Scientist: A loop glutamate, right beside a cysteine, stands out at this site on the zinc-ribbon domain-containing protein from Ellagibacter isourolithinifaciens. Here are the sequences.

Target: MLAGFNDLATTHPDIAAMWHPRMNKRLKPTSVQAISRKSVWWRGECGHVYQMAVRDRVRAKPGYCPYCSGRKRPERPIRLG

Starting antibody Fv: VH: EVQLLESGGGLVQPGGSLRLSCAASGFTFSSYQMSWVRQAPGKGLEWVSAITGDGGATYYADSVKGRFTISRDNSKNTLYLQMNSLRAEDTAVYYCAKGLTTGSYWGQGTLVTVSS VL: DIQMTQSPSSLSASVGDRVTITCRASQSIGIYLNWYQQKPGKAPKLLIYAASSLKSGVPSRFSGSGSGTDFTLTISSLQPEDFATYYCQQFYDGPEWTFGQGTKVEIK

Computed backbone of the complex, before any changes:
Amino acid sequence: MLAGFNDLATTHPDIAAMWHPRMNKRLKPTSVQAISRKSVWWRGECGHVYQMAVRDRVRAKPGYCPYCSGRKRPERPIRLG
Amino acid sequence: EVQLLESGGGLVQPGGSLRLSCAASGFTFSSYQMSWVRQAPGKGLEWVSAITGDGGATYYADSVKGRFTISRDNSKNTLYLQMNSLRAEDTAVYYCAKGLTTGSYWGQGTLVTVSS
Amino acid sequence: DIQMTQSPSSLSASVGDRVTITCRASQSIGIYLNWYQQKPGKAPKLLIYAASSLKSGVPSRFSGSGSGTDFTLTISSLQPEDFATYYCQQFYDGPEWTFGQGTKVEIK
């Protein structure tokens, strides 16, 4: 994997923008490819924070959120970012 | 296709109240955080408030906390800003904007003038 | 609270010039920065998102660079329609956006 070439932030910047800036420790959007099976924390466009594999987030619609899909609202989401 | 249309602006006296609306179409409204951003005449952009897609969390700039209330009615695809205890420094064009990560779609704005 | 400082506040340039606008964040914000263009009497338009990504439909003469605290918007060859004010905006804090104070670009 070549950072700046085939990393998620380079190939899918709209997905990389959803990456949670503080809940992924050392993992950054420059540290993975779009096909990665790593489960990471996202800030959904709805404002929810959730875990999802990178490749699944890439495949999902921009507005998709696991909590919104069943009219589920976490009572206290981890930091909205 | 995405459209945002603000309304409800006007002239109001200091201490008065005003309610702004933002009618949304062309996207699944409940799936997106919405924000209000204002711009005083001749000045820069200032974030005012945001609300999650489900309405479960709200956020405010310090300058408006306790005076402004953001809300949404997802059955009507409409975002609101209730502005109370208005001050001269609240005079601005108020924009609504779609999304958390970017303000990729903005309305045309509605002017609020607070003057004696 | 994250503060965004733009430089310069204004500039004048000729058609064809290379224009560079900078934005500095008061703390590291990674790539979580957007650039907007605003023409008089109109709403802002998104140009660049996530520091360096060009929004669809934006001319390729616009580019963004930087990460962390220092960011740059570049117009490689200024055109008459680029007369506008440009804003950077952080989204590192998510719902709590902060904008730079703006850079007005005037064409001679």

Colleague: That is Glu45. Numbering runs sequentially along each chain, antibody residues carry VH or VL, and all others belong to the target. The structures and outcomes here are computed predictions, and real binding may differ.

Scientist: What does VL Y32D, in CDR-L1, do?

Colleague: It comes out far behind the starting design in the prediction. VL Tyr32 hydrogen-bonds to the backbone of Trp19 and rests against Pro21, whereas the mutant has no reliable placement on the target. Aspartate probably lacks both the reach for that bond and a flat face to cover the proline.

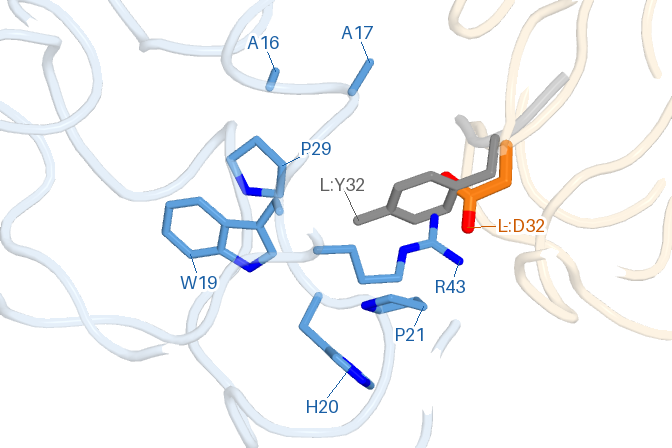
VL Y32D overlaid on the earlier pose near Trp19 and Pro21, with the old side chain gray, the new one orange and target residues blue. Dashes in these pictures mark polar contacts in a single prediction; the text counts only contacts that most of the models share.

Scientist: And VH D54Q, in CDR-H2?

Colleague: That mutant lands far behind the start. VH Asp54 hydrogen-bonds to His48, and with glutamine the model cannot settle on a complex. Glutamine can form hydrogen bonds too, so aspartate's shorter length or negative charge may be what suits this histidine.

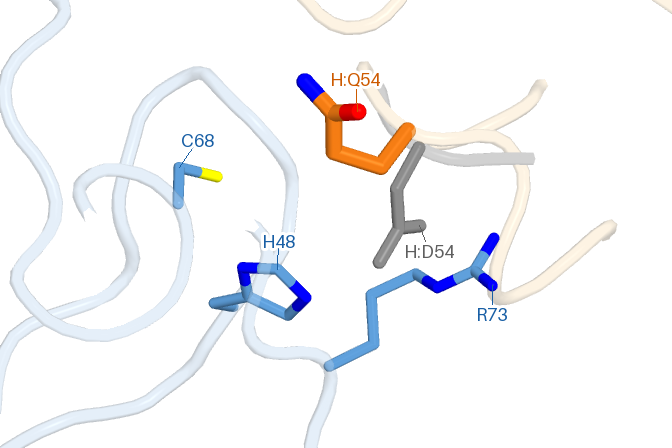
VH D54Q overlaid on the earlier pose, with target His48, Cys68 and Arg73.

Scientist: What about its neighbor, with VH G53L?

Colleague: The prediction puts it far behind. VH Gly53 makes a backbone-to-backbone hydrogen bond with Cys46, and the leucine mutant has no convincing pose. Where main chains approach so closely, a large branched side chain may be hard to accommodate.

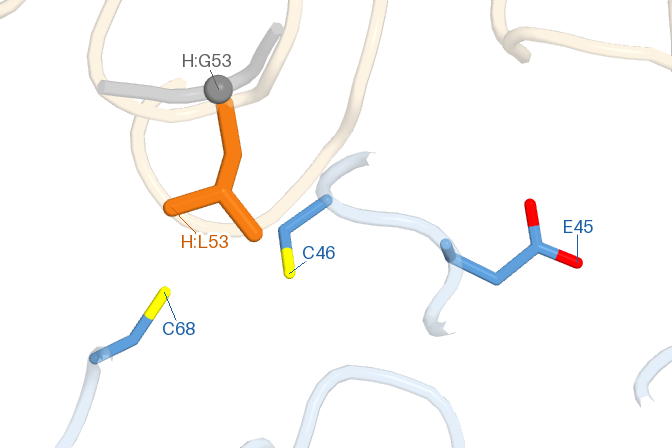
VH G53L overlaid on the earlier pose, with target Glu45, Cys46 and Cys68.

Scientist: How does VL G94H fare, in CDR-L3?

Colleague: It also finishes far behind the start. VL Gly94 only grazes Arg43 and Gly81, yet histidine leaves the docking uncertain. Such faint contacts don't explain the result, though a bulky ring might disturb a loop whose neighboring residues engage Arg22 and Arg43.

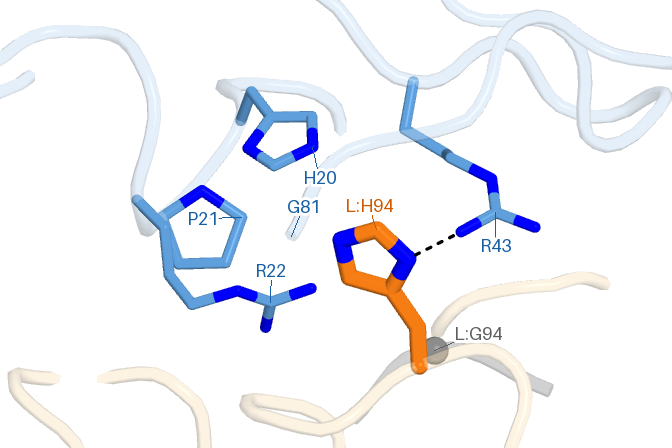
VL G94H with target Pro21, Arg22, Arg43 and Gly81.

Scientist: What happens with VH T101S, in CDR-H3?

Colleague: It comes out ahead in the prediction and becomes the running best. VH Thr101 sits against Ala17, Met18 and Glu45 and hydrogen-bonds to Glu45. Serine keeps that bond and the Ala17 contact, lets go of Met18, and adds hydrogen bonds to Ala17's backbone and from its own backbone to Glu45. Shedding the methyl group plausibly lets it settle closer to these polar partners.

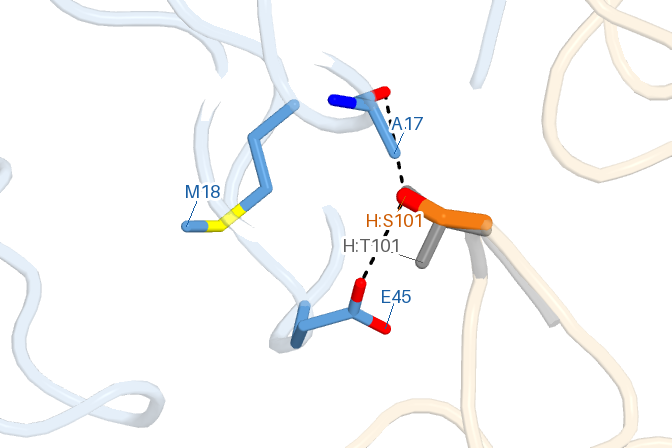
VH T101S with target Ala17, Met18 and Glu45.

Scientist: Suppose VH Y32F/A57V, in CDR-H1 and CDR-H2, comes together with VL G94E?

Colleague: The combination falls behind the running best. VH Phe32 lies against Glu45 as the tyrosine does, and VH position 57 has no lasting contact as either alanine or valine. VL Glu94 leans on Arg43, which glycine only skims. Elsewhere, the backbone of VH Ser101 loses its bond to Glu45. That could matter, but no single swap can be blamed.

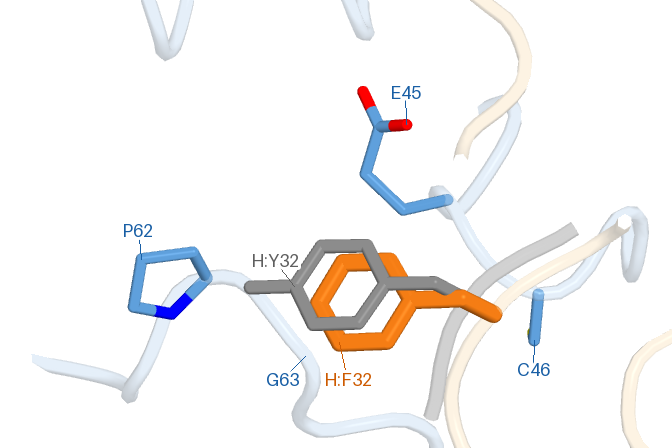
VH Y32F with target Glu45, Cys46, Pro62 and Gly63.

Scientist: What does VH G53A do?

Colleague: This mutant trails far behind the running best. The glycine's backbone bond to Cys46 gives way to a complex the model cannot place with assurance. Alanine adds only a methyl group, so the position seems sensitive in this setting, although the contacts don't reveal why.

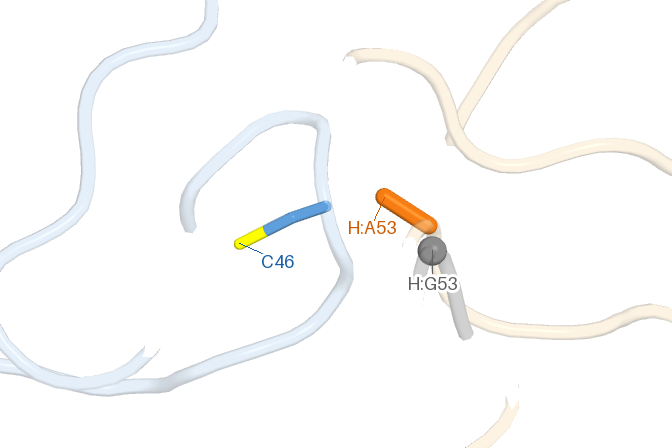
VH G53A overlaid on the earlier pose beside target Cys46.

Scientist: And VL Y49L, in the framework just before CDR-L2?

Colleague: It moves ahead, so leucine joins VH Ser101 in the running best. VL Tyr49 lies against Pro13 and Asp14 on a target helix, and leucine touches both plus Ala17. VL Lys55 also gains a salt bridge with Asp14, and VH Tyr32 a hydrogen bond to the backbone of Gly63. The more compact side chain may fit the helix better and let the whole Fv seat differently.

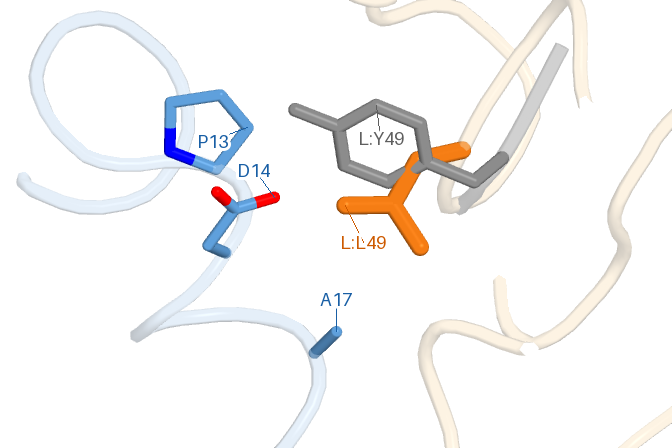
VL Y49L with target Pro13, Asp14 and Ala17.

Scientist: Where does VH T52A, in CDR-H2, end up?

Colleague: About level, which leaves the running best unchanged. VH Thr52 brushes Cys46 and Gly47, while alanine brushes Cys46 and Leu80. VH Ser101 picks up a hydrogen bond to Ala17's backbone, but VH Asp54 loses its packing against His48 and VL Lys55 its salt bridge. The threonine side chain appears to contribute little here.

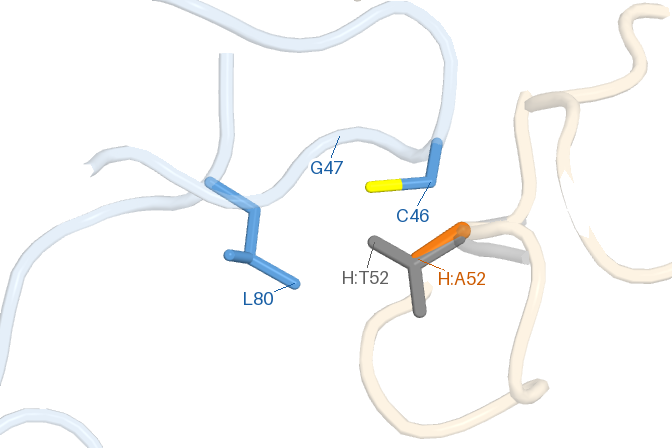
VH T52A with target Cys46, Gly47 and Leu80.

Scientist: What about VH Q33L/G53A/L100F, across the heavy-chain CDRs?

Colleague: Together they come out ahead in the prediction, and all are carried forward. VH Leu33 keeps glutamine's backbone-to-backbone bond with Glu45 and adds packing against Cys46 and Gly47. VH Ala53 keeps the backbone bond to Cys46 and now nestles against that residue. VH Phe100 retains leucine's Arg43 contact and backbone bond to Glu45, but trades packing on Glu45 for Leu80.

Nearby, VH Thr52 settles against Gly47, VH Ala57 meets Arg79, and the backbone of VH Gly56 hydrogen-bonds to Arg79. VH Ser31 loses its backbone bond to Cys46, and VH Asp54 some packing against His48. Added nonpolar contact around preserved backbone bonds may explain the gain, but no swap earns the credit alone. Since G53A falls far behind on its own in an earlier background, its effect evidently depends on the surrounding residues.

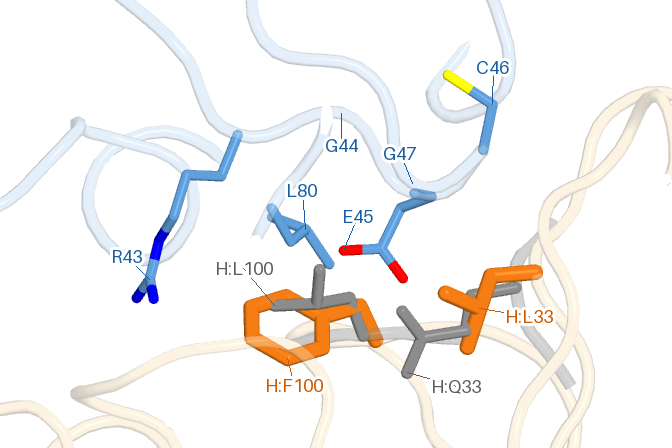
VH Q33L/L100F with target Arg43, Glu45, Cys46, Gly47 and Leu80.

Scientist: How does VL Y32N compare?

Colleague: It drops far behind the running best. Tyrosine's bond to the Trp19 backbone and its cover over Pro21 give way to glancing contacts with Pro21 and Arg43. The pose shifts, separating VH Leu33 from Gly47 and VL Leu49 from Ala17, and breaking the bond between VH Gly56 and Arg79. Neutral asparagine suffers as aspartate does, which suggests that the missing ring and reach matter more than charge.

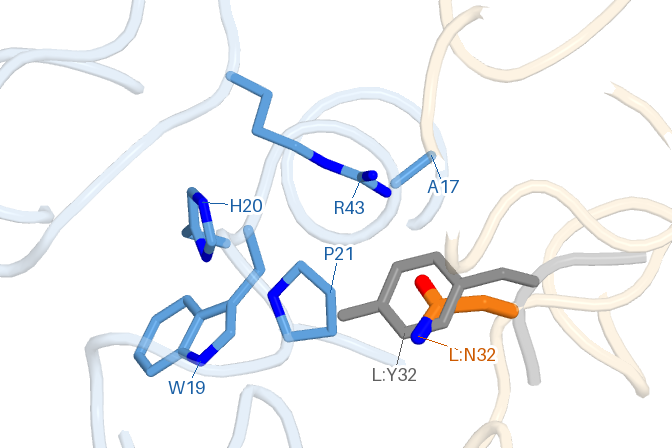
VL Y32N with target Trp19, Pro21 and Arg43.

Scientist: And VL P95W, in CDR-L3?

Colleague: The prediction has it roughly even, so proline stays. VL Pro95 rests on Leu80, whereas tryptophan reaches Arg43, Gly47 and His48, and the backbone of VL Gly94 gains a bond to Arg43. In exchange, VH Gly56 and VH Ala57 lose Arg79, and VH Phe100 loses Leu80. The gains and losses seem to cancel.

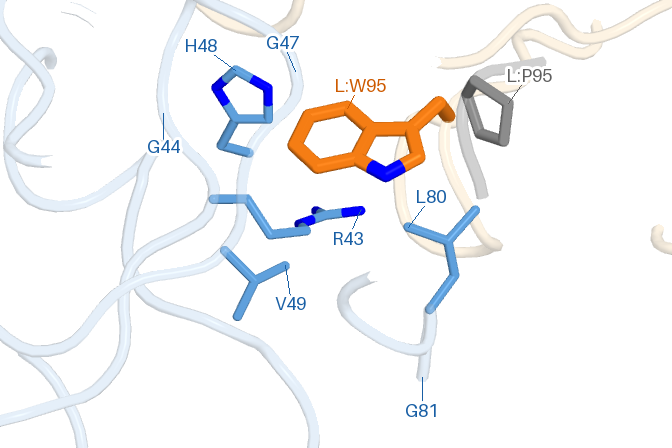
VL P95W with target Arg43, Gly47, His48 and Leu80.

Scientist: What does VL P95G do at the same spot?

Colleague: That mutant comes out behind. Glycine hardly reaches Leu80, even though VH Asp54 gains packing against His48 and VH Phe100 against Glu45. Proline and tryptophan both offer a surface to bury, while glycine has no side chain and may also loosen the loop.

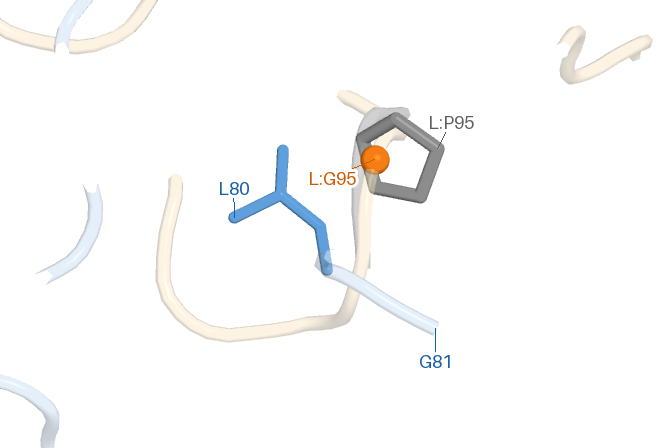
VL P95G with target Leu80 and Gly81.

Scientist: What about VH L33M, in CDR-H1?

Colleague: It finishes about level, and leucine is kept. Methionine preserves the backbone bond to Glu45 and the contacts with Cys46 and Gly47, and extends to Leu80. VH Ser101 shifts toward Met18 and bonds to the backbones of Arg43 and Gly44, giving up Ala17 and its side-chain bond to Glu45. VL Phe91 loses Ala17 too. Either nonpolar side chain appears to serve.

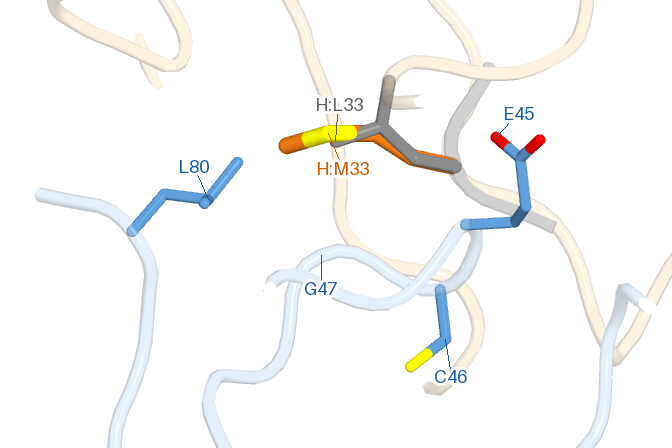
VH L33M with target Glu45, Cys46, Gly47 and Leu80.

Scientist: And VL L49Y?

Colleague: Restoring tyrosine puts the design behind the running best. VL Leu49 touches Asp14 and Ala17, while tyrosine touches Pro13 and Asp14 and hydrogen-bonds to Asp14. VH Phe100 gains contact with Glu45 and VL Trp97 with Leu80, but VH Ser31 and VH Tyr32 both lose Gly63. Leucine is thus favored in both backgrounds, perhaps through how it seats the whole antibody.

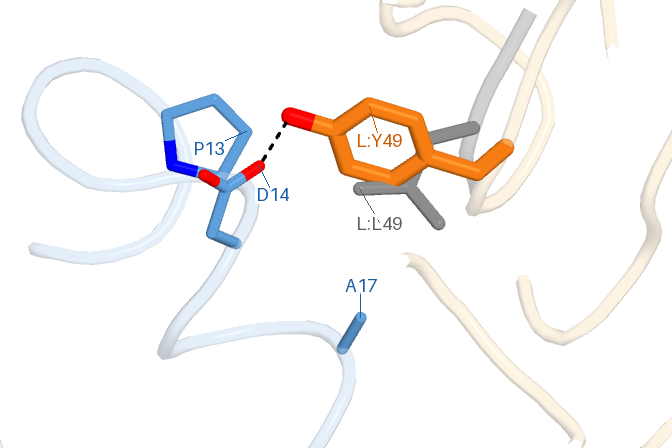
VL L49Y with target Pro13, Asp14 and Ala17.

Scientist: Which design is best overall?

Colleague: The one carrying VH Q33L/G53A/L100F/T101S and VL Y49L. It comes out far ahead of the start in the prediction, with a confidently modelled interface.

Final design: VH: EVQLLESGGGLVQPGGSLRLSCAASGFTFSSYLMSWVRQAPGKGLEWVSAITADGGATYYADSVKGRFTISRDNSKNTLYLQMNSLRAEDTAVYYCAKGFSTGSYWGQGTLVTVSS VL: DIQMTQSPSSLSASVGDRVTITCRASQSIGIYLNWYQQKPGKAPKLLILAASSLKSGVPSRFSGSGSGTDFTLTISSLQPEDFATYYCQQFYDGPEWTFGQGTKVEIK

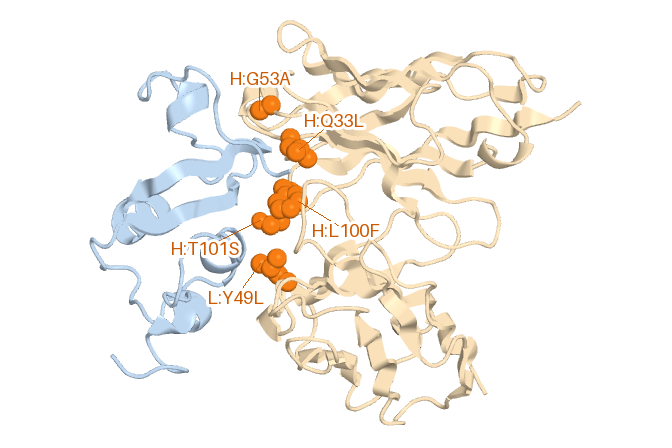
The final complex, with the target pale blue, the antibody pale orange and side chains that differ from the start as orange spheres.

Scientist: So what does this target want from a binder?

Colleague: The predictions favor hydrogen bonds to Glu45 and Cys46 from the backbones of VH positions 33, 53 and 100, with a small serine at VH 101 also bonding to Glu45. Leucine or methionine at VH 33, alanine at VH 53 and phenylalanine at VH 100 are supported as a set. Around that center, they favor VH Asp54 for His48, VL Tyr32 for Trp19 and Pro21, and VL Leu49 against the helix bearing Asp14 and Ala17. VL 95 does best with a ring to bury, either proline or tryptophan. VL Phe91, VL Tyr92 and VL Asp93 engage Arg43 and Arg22, though no swap tests them.

They disfavor short polar residues at VL 32, glutamine at VH 54, histidine at VL 94, glycine at VL 95, and enlarging VH 53 on its own. A new contact tends to help only when the rest of the interface stays well seated.